Client: The target is a putative pre-16S rRNA nuclease from the Parcubacteria group.

Target sequence: MARVLGIDYGTRRIGIALSNEDGSFAFPYAILSKDKNVLDKIRSLCQKEKISLIVLGLPRALDGGETEMTHKVLQFRNELGGLGVPMALENEFFSSKEARRAPLKKKHVDASAAAIVLQSYLDRKKAMLE

Starting minibinder: SLDAEVDRAVEAAKKEVKVEKSYVEKTKKEARKLAKEAYKKGWSRMELRMELLEKAGPENLPQLGFLFLVAYMIAEIIDRRKAAQ

Backbone model:
């Protein structure tokens, strides 16, 4: 599997994570502003890094219900659909808390959350293949 | 040795994420200590990553990404050593 892109769609900013070339490990990569150019920036990144899959974190209530943030993320997924890169959703109820607990500057939290979500997806996929 | 495996992991991570030479050396020092402690105490991968982030104190995104990768590689080393026992 080529590189995989992880996205944490936050309230103000978007965290970006990137996998290594064989898709086994995720690391924090960037933080993007939510402006009119964000889709073009993601498209350019996908082309530059030859991204084979986008993993988008999907916040959900513990009972499986949808929140306002869930709806915003699903709308963003629809916008990403125009990029022509396959996509997967990864439930996100733990990763942001874990990232915020780390002794990090506030600006790093979004990219760390994206990396945790992406790593969770990659680990789950590896376990399914074994 | 564990120190040698950790040093090789940090050097391999340097190939993926560019950081200052001084930060690579700081990371090796902290990673050696933390790998031994993680192995002895049976830390989870999350605990190892949190400790490395705390001790190495990343100041920018490249340093943060470097530490994520180093922590992952050390966790793999520890898992292999436990499996060989």
């Amino acid at each position: 599997m080529a590189r995989v892109l992880g996205i944490d769609y936050g309230t103000r900013r978007i965290g970006i994570a990137l996998s290594n070339e064989d898709g086994s490990f995720a690391f924090p990569y960037a933080i993007l502003s939510k402006d009119k150019n964000v889709l073009d920036k993601i498209r350019s990144l996908c082309q530059k890094e030859k991204i084979s899959l986008i993993v988008l974190g999907l916040p959900r209530a513990l009972d499986g219900g949808e929140t306002e943030m869930t709806h915003k993320v699903l709308q963003f997924r629809n916008e990403l659909g125009g990029l022509g890169v396959p996509m997967a959703l990864e439930n996100e109820f733990f990763s942001s808390k874990e990232a915020r607990r780390a002794p990090l500057k506030k600006k790093h939290v979004d990219a760390s959350a994206a990396a945790i979500v992406l790593q969770s997806y990659l680990d789950r996929k590896k376990a399914m293949l074994e | 040795s564990l120190d040698a495996e950790v040093d090789r992991a940090v050097e391999a991570a340097k190939k993926e994420v560019k950081v200052e030479k001084s930060y690579v050396e700081k990371t090796k020092k902290e990673a050696r200590k933390l790998a031994k402690e993680a192995y002895k105490k049976g830390w989870s991968r999350m605990e190892l990553r949190m400790e490395l982030l705390e001790k190495a104190g990343p100041e920018n995104l490249p340093q943060l990404g470097f530490l994520f990768l180093v922590a992952y590689m050390i966790a793999e080393i520890i898992d292999r050593r436990k499996a060989a026992q």

Consultant: Every structure and outcome here is a computed prediction, not a measurement.

Client: The first trial is L61K. Binder L61, in helix 4, rests against target A30 and H108. How would this swap change the interaction?

Consultant: It would weaken it greatly, by prediction, so the starting design remains our reference, the best so far. No reliable bound arrangement emerges, perhaps because lysine brings charge to a spot suited to nonpolar packing.

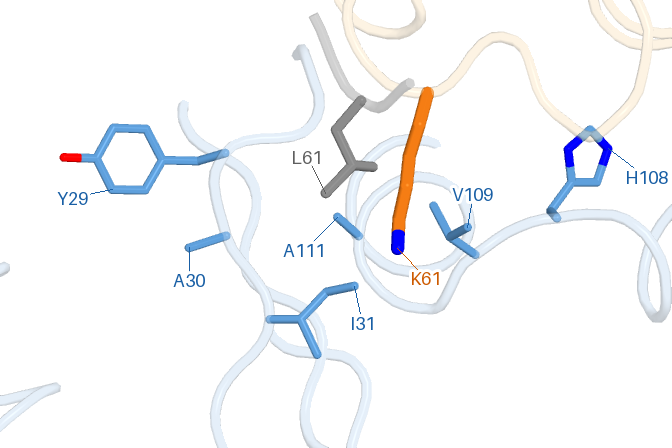
L61K near target A30 and H108, with the old side chain gray, the new one orange and target residues blue. The close-ups each come from a single predicted structure, whose polar contacts are dashed; the text follows the consensus of the predictions, so the two can differ.

Client: In binder helix 4, G65 grazes target F27 and P28, while F68 lies against both, plus S112 and A115. Does G65W with F68W raise, lower or preserve binding?

Consultant: It lowers predicted binding sharply, leaving the binder's placement uncertain. Two tryptophans may overcrowd this patch, though neither can be blamed alone.

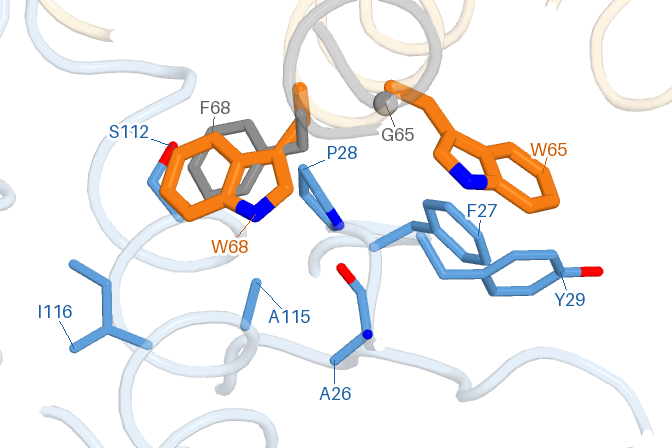
G65W and F68W beside target F27, P28, S112 and A115.

Client: Does F68M alone, replacing that same ring, favour binding or disfavour it?

Consultant: It disfavours it in the prediction, with no dependable pose. Methionine is hydrophobic too, but probably cannot reproduce the ring's broad, rigid surface.

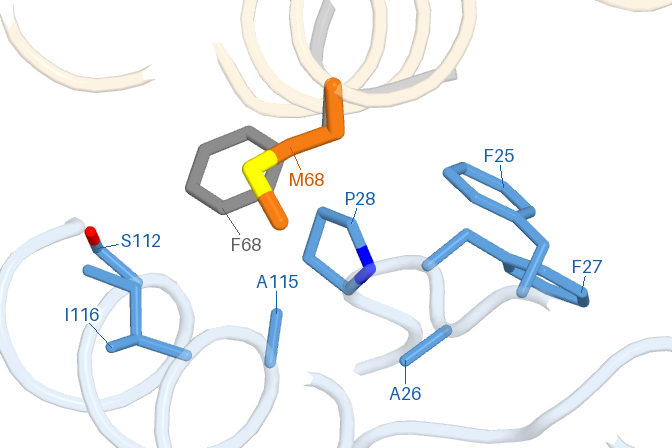
F68M among target F27, P28, S112 and A115.

Client: Binder K21, in helix 2, has no lasting target contact, and loop residue P58 skims target L104 and H108. Would you expect K21E with P58V to destabilise the complex?

Consultant: No, it is predicted to be stabilised, and this becomes the reference. V58 settles against target L104, while E21 makes no consistent contact. The added hydrophobic packing may help, but the swaps' contributions cannot be separated.

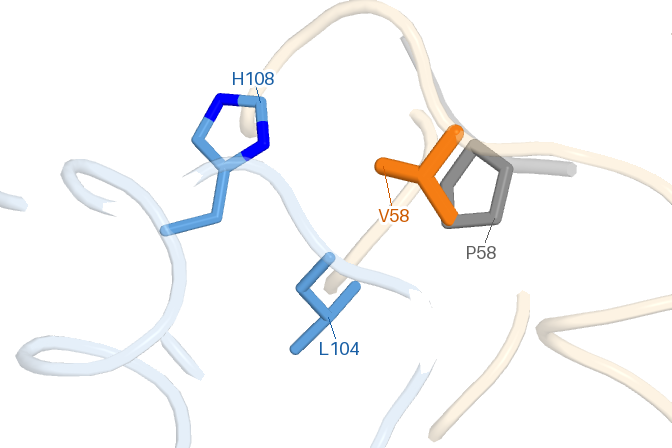
P58V beside target L104 and H108.

Client: Binder L61 now touches target A30, I31 and H108. True or false: L61Y makes a weaker binder.

Consultant: True, it is predicted to be much weaker, with no trustworthy placement. Either the ring's shape or the cost of burying its hydroxyl could be responsible.

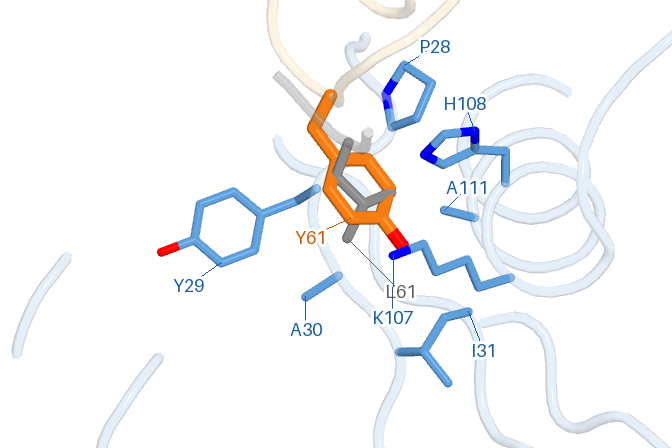
L61Y near target A30, I31 and H108.

Client: After L61F, replacing the same leucine, how well does the binder bind?

Consultant: About as well as before, the prediction suggests, so we keep leucine. F61 meets target Y29, A30, K107, H108 and A111, without evident gain. Since a ring fits, tyrosine's problem is probably its hydroxyl.

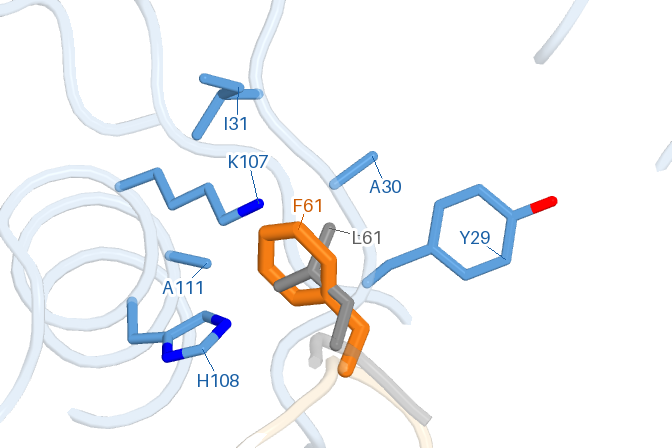
L61F among target Y29, A30, K107, H108 and A111.

Client: Binder loop residue N60 only brushes target H108. How would N60S change the interaction?

Consultant: It likely wouldn't change predicted binding, and the reference stands. Serine brushes H108 just as lightly, suggesting that little depends on this contact.

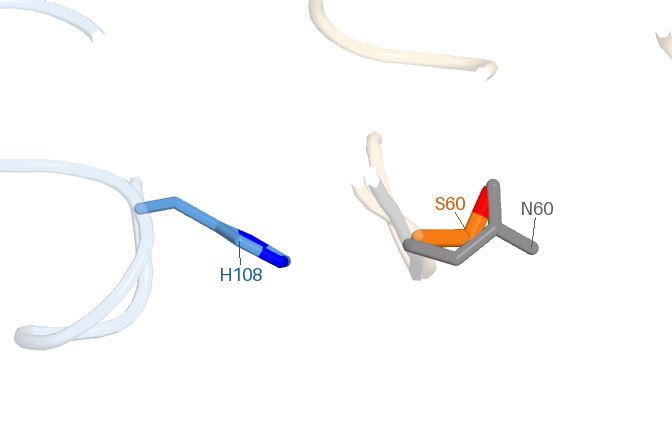
N60S beside target H108.

Client: Binder L64, in helix 4, sits against target P28, L104 and H108. Does L64E raise, lower or preserve binding?

Consultant: It lowers modelled binding. Glutamate keeps target P28 and H108 and hydrogen-bonds to S112, but loses L104. That bond probably cannot repay the cost of partly shielding a charge from water.

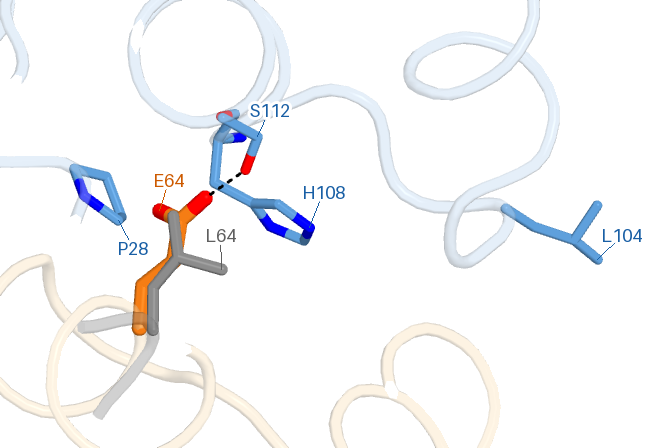
L64E among target P28, L104, H108 and S112.

Client: Binder G65 hardly reaches target F27 and P28. Does G65A favour binding or disfavour it?

Consultant: It favours predicted binding, and joins the reference. The new methyl group nestles against target F27, plausibly filling a small gap. Alanine also tends to steady a helix better than glycine.

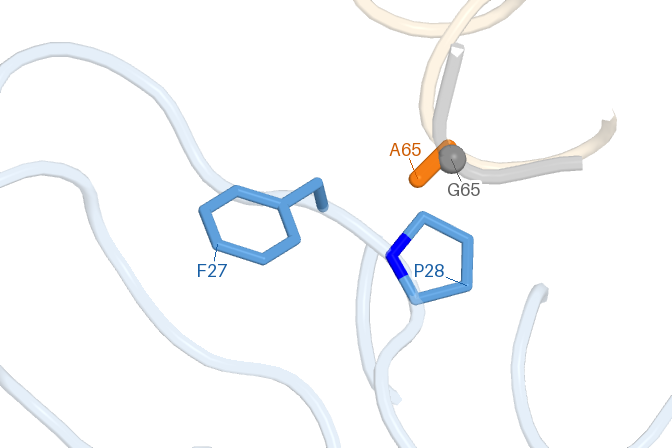
G65A beside target F27 and P28.

Client: Binder Y72, further along helix 4, leans on target F25. Would you expect Y72G to destabilise the complex?

Consultant: No, the modelled complex is greatly stabilised, making this the reference. Glycine scarcely touches F25, but binder E16 gains a salt bridge to target R3, packing against N20 and a hydrogen bond to the target's E21 backbone. Binder E54 and V58 lose their contacts with target P103 and L104, respectively. Removing the bulky ring may let the binder reseat itself.

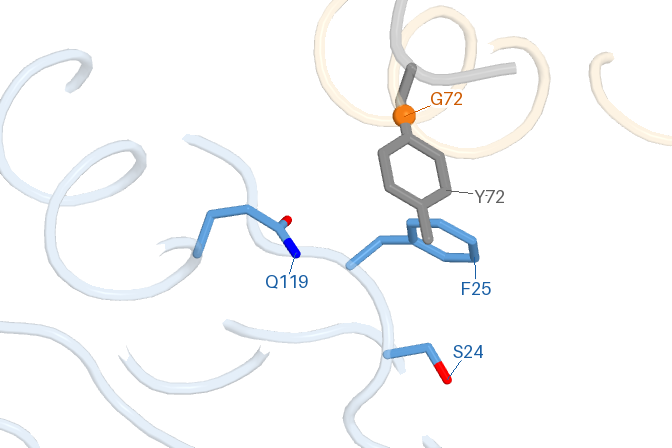
Y72G near target S24, F25 and Q119.

Client: Binder A65 now fits against target F27 and P28. True or false: A65L weakens binding.

Consultant: True, computed binding is far weaker, and no convincing pose appears. A gap that takes a methyl group is probably too shallow for leucine.

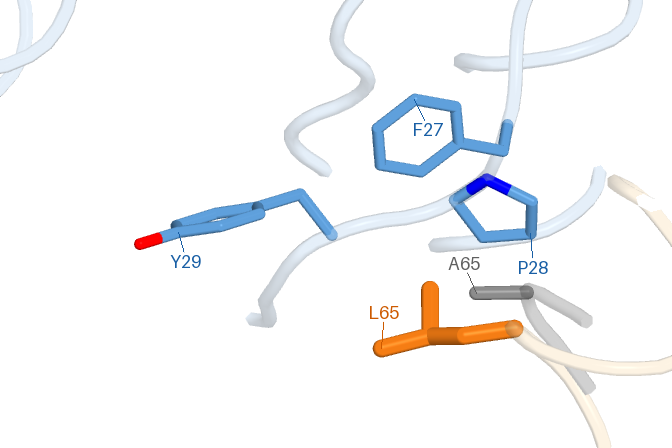
A65L beside target F27, P28 and Y29.

Client: Binder R49, in helix 3, forms a salt bridge with target E98. After R49L, how well does it bind?

Consultant: It is expected to bind about as well, so arginine stays. Leucine has no stable target contact, while binder M46 picks up target I116. Either that compensates, or the bridge contributes little.

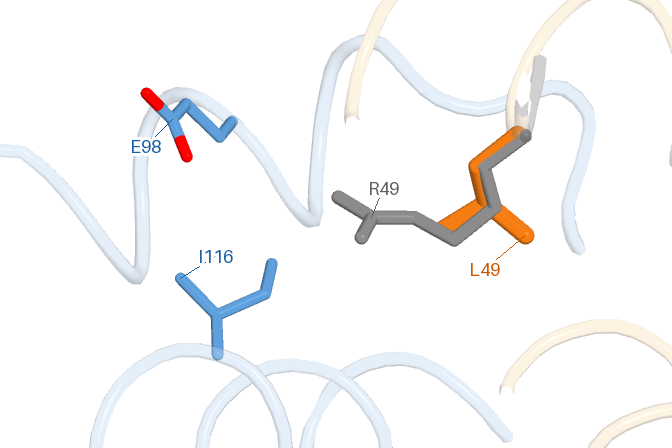
R49L near target E98 and I116.

Client: Binder L53, in helix 3, contacts target P103, and loop residue E59 grazes target K105 and H108. How would L53Y with E59R change the interaction?

Consultant: Predicted binding hardly changes, so neither is kept. Y53 covers target A102 and P103, and R59 skims L104. Elsewhere, binder E16 gains target F27 and M46 gains R101, but R45 loses Q119, and F68 trades F27 and S112 for A26. The gains and losses may cancel.

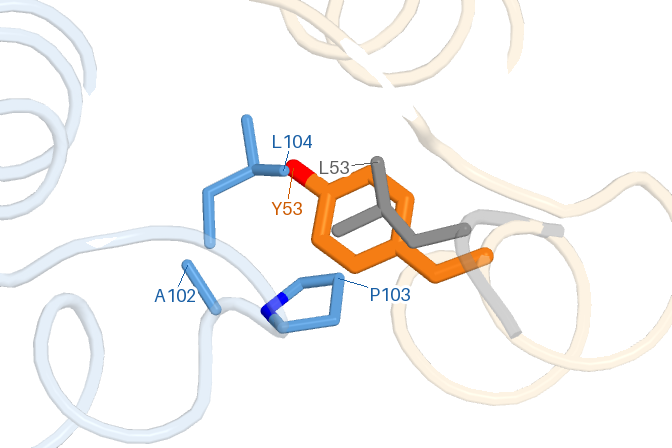
L53Y beside target A102, P103 and L104.

Client: In the reference, binder F68 contacts target F27, P28, S112 and A115. E76, on the same helix, touches target F25 and forms a salt bridge with K126. Does F68N with E76K raise, lower or preserve binding?

Consultant: It lowers expected binding drastically, with no well-defined complex. Asparagine gives up the hydrophobic ring, and lysine may repel target K126, but this trial cannot apportion the damage.

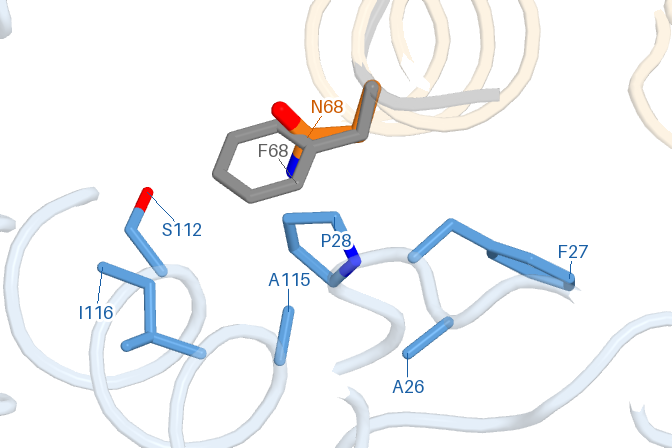
F68N, overlaid on the reference's pose, near target F27, P28, S112 and A115.

Client: Does A65Y, replacing the alanine against target F27 and P28, favour binding or disfavour it?

Consultant: It strongly disfavours modelled binding, and the binder cannot be placed reliably. Like leucine, tyrosine probably needs more room than this site offers.

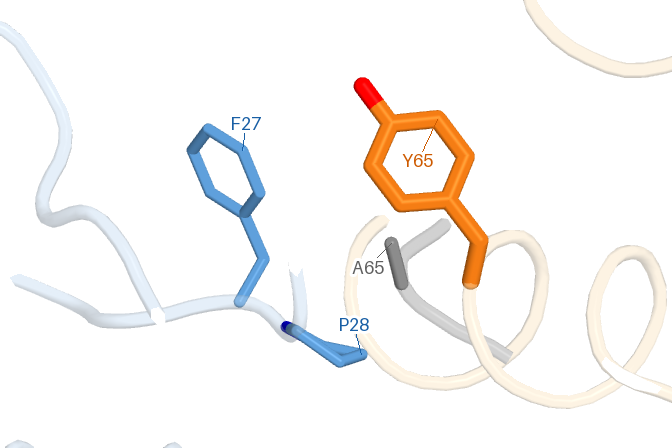
A65Y beside target F27 and P28.

Client: Binder R49 pairs with target E98, and F68 lies against target F27, P28, S112 and A115. Would you expect R49K with F68S to destabilise the complex?

Consultant: Yes, it is predicted to be severely destabilised. K49 loses the bridge, and S68 retains only target F27. Because R49L sheds that bridge at no apparent cost, the missing ring is the likelier cause, though this trial does not isolate it.

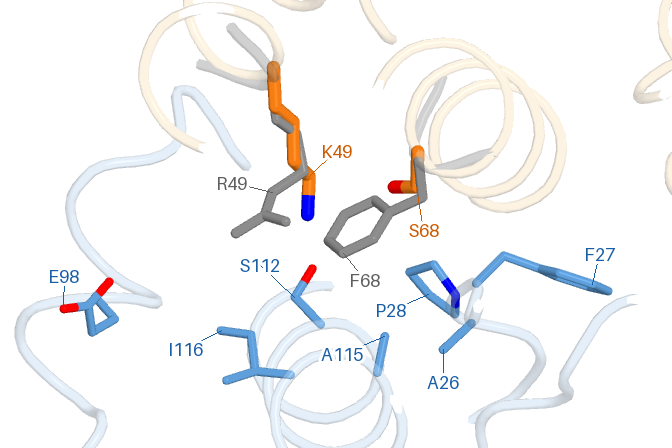
F68S and R49K with target F27, P28, E98, S112 and A115.

Client: Which design comes out best overall?

Consultant: The one carrying K21E, P58V, G65A and Y72G. It has a confidently modelled interface and is predicted to bind far better than the start.

Final sequence: SLDAEVDRAVEAAKKEVKVEESYVEKTKKEARKLAKEAYKKGWSRMELRMELLEKAGVENLPQLAFLFLVAGMIAEIIDRRKAAQ

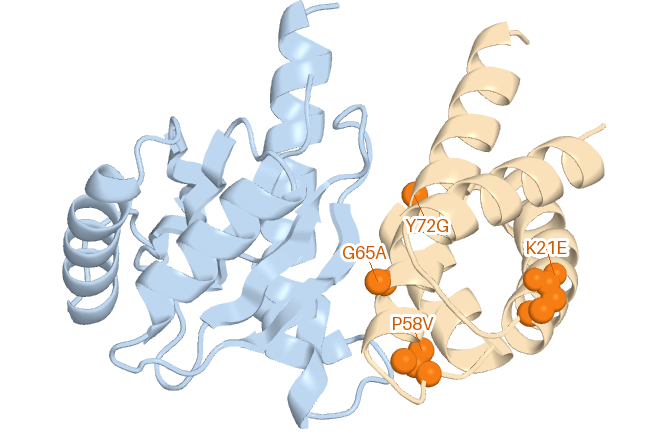
The final complex, with the target pale blue, the binder pale orange and side chains that differ from the start as orange spheres.

Client: What does this target want from a binder?

Consultant: The predictions favour a nonpolar helix 4 face along target F25, F27, P28 and H108. On the binder, that means phenylalanine at 68, leucine at 64, leucine or phenylalanine at 61, and alanine at 65. Glycine is preferred to tyrosine at 72, possibly because it lets the partners settle differently.

Binder L69 and M73 extend that face, and M46, M50 and L53 line the target from E98 to P103. Salt bridges join binder E16, R45 and E76 to target R3, D123 and K126, respectively. None of these positions is tested alone, whereas the bridge from binder R49 appears dispensable.

The predictions argue against charge or a tyrosine hydroxyl at binder position 61, glutamate at 64, bulky side chains at 65, and giving up the phenylalanine at 68.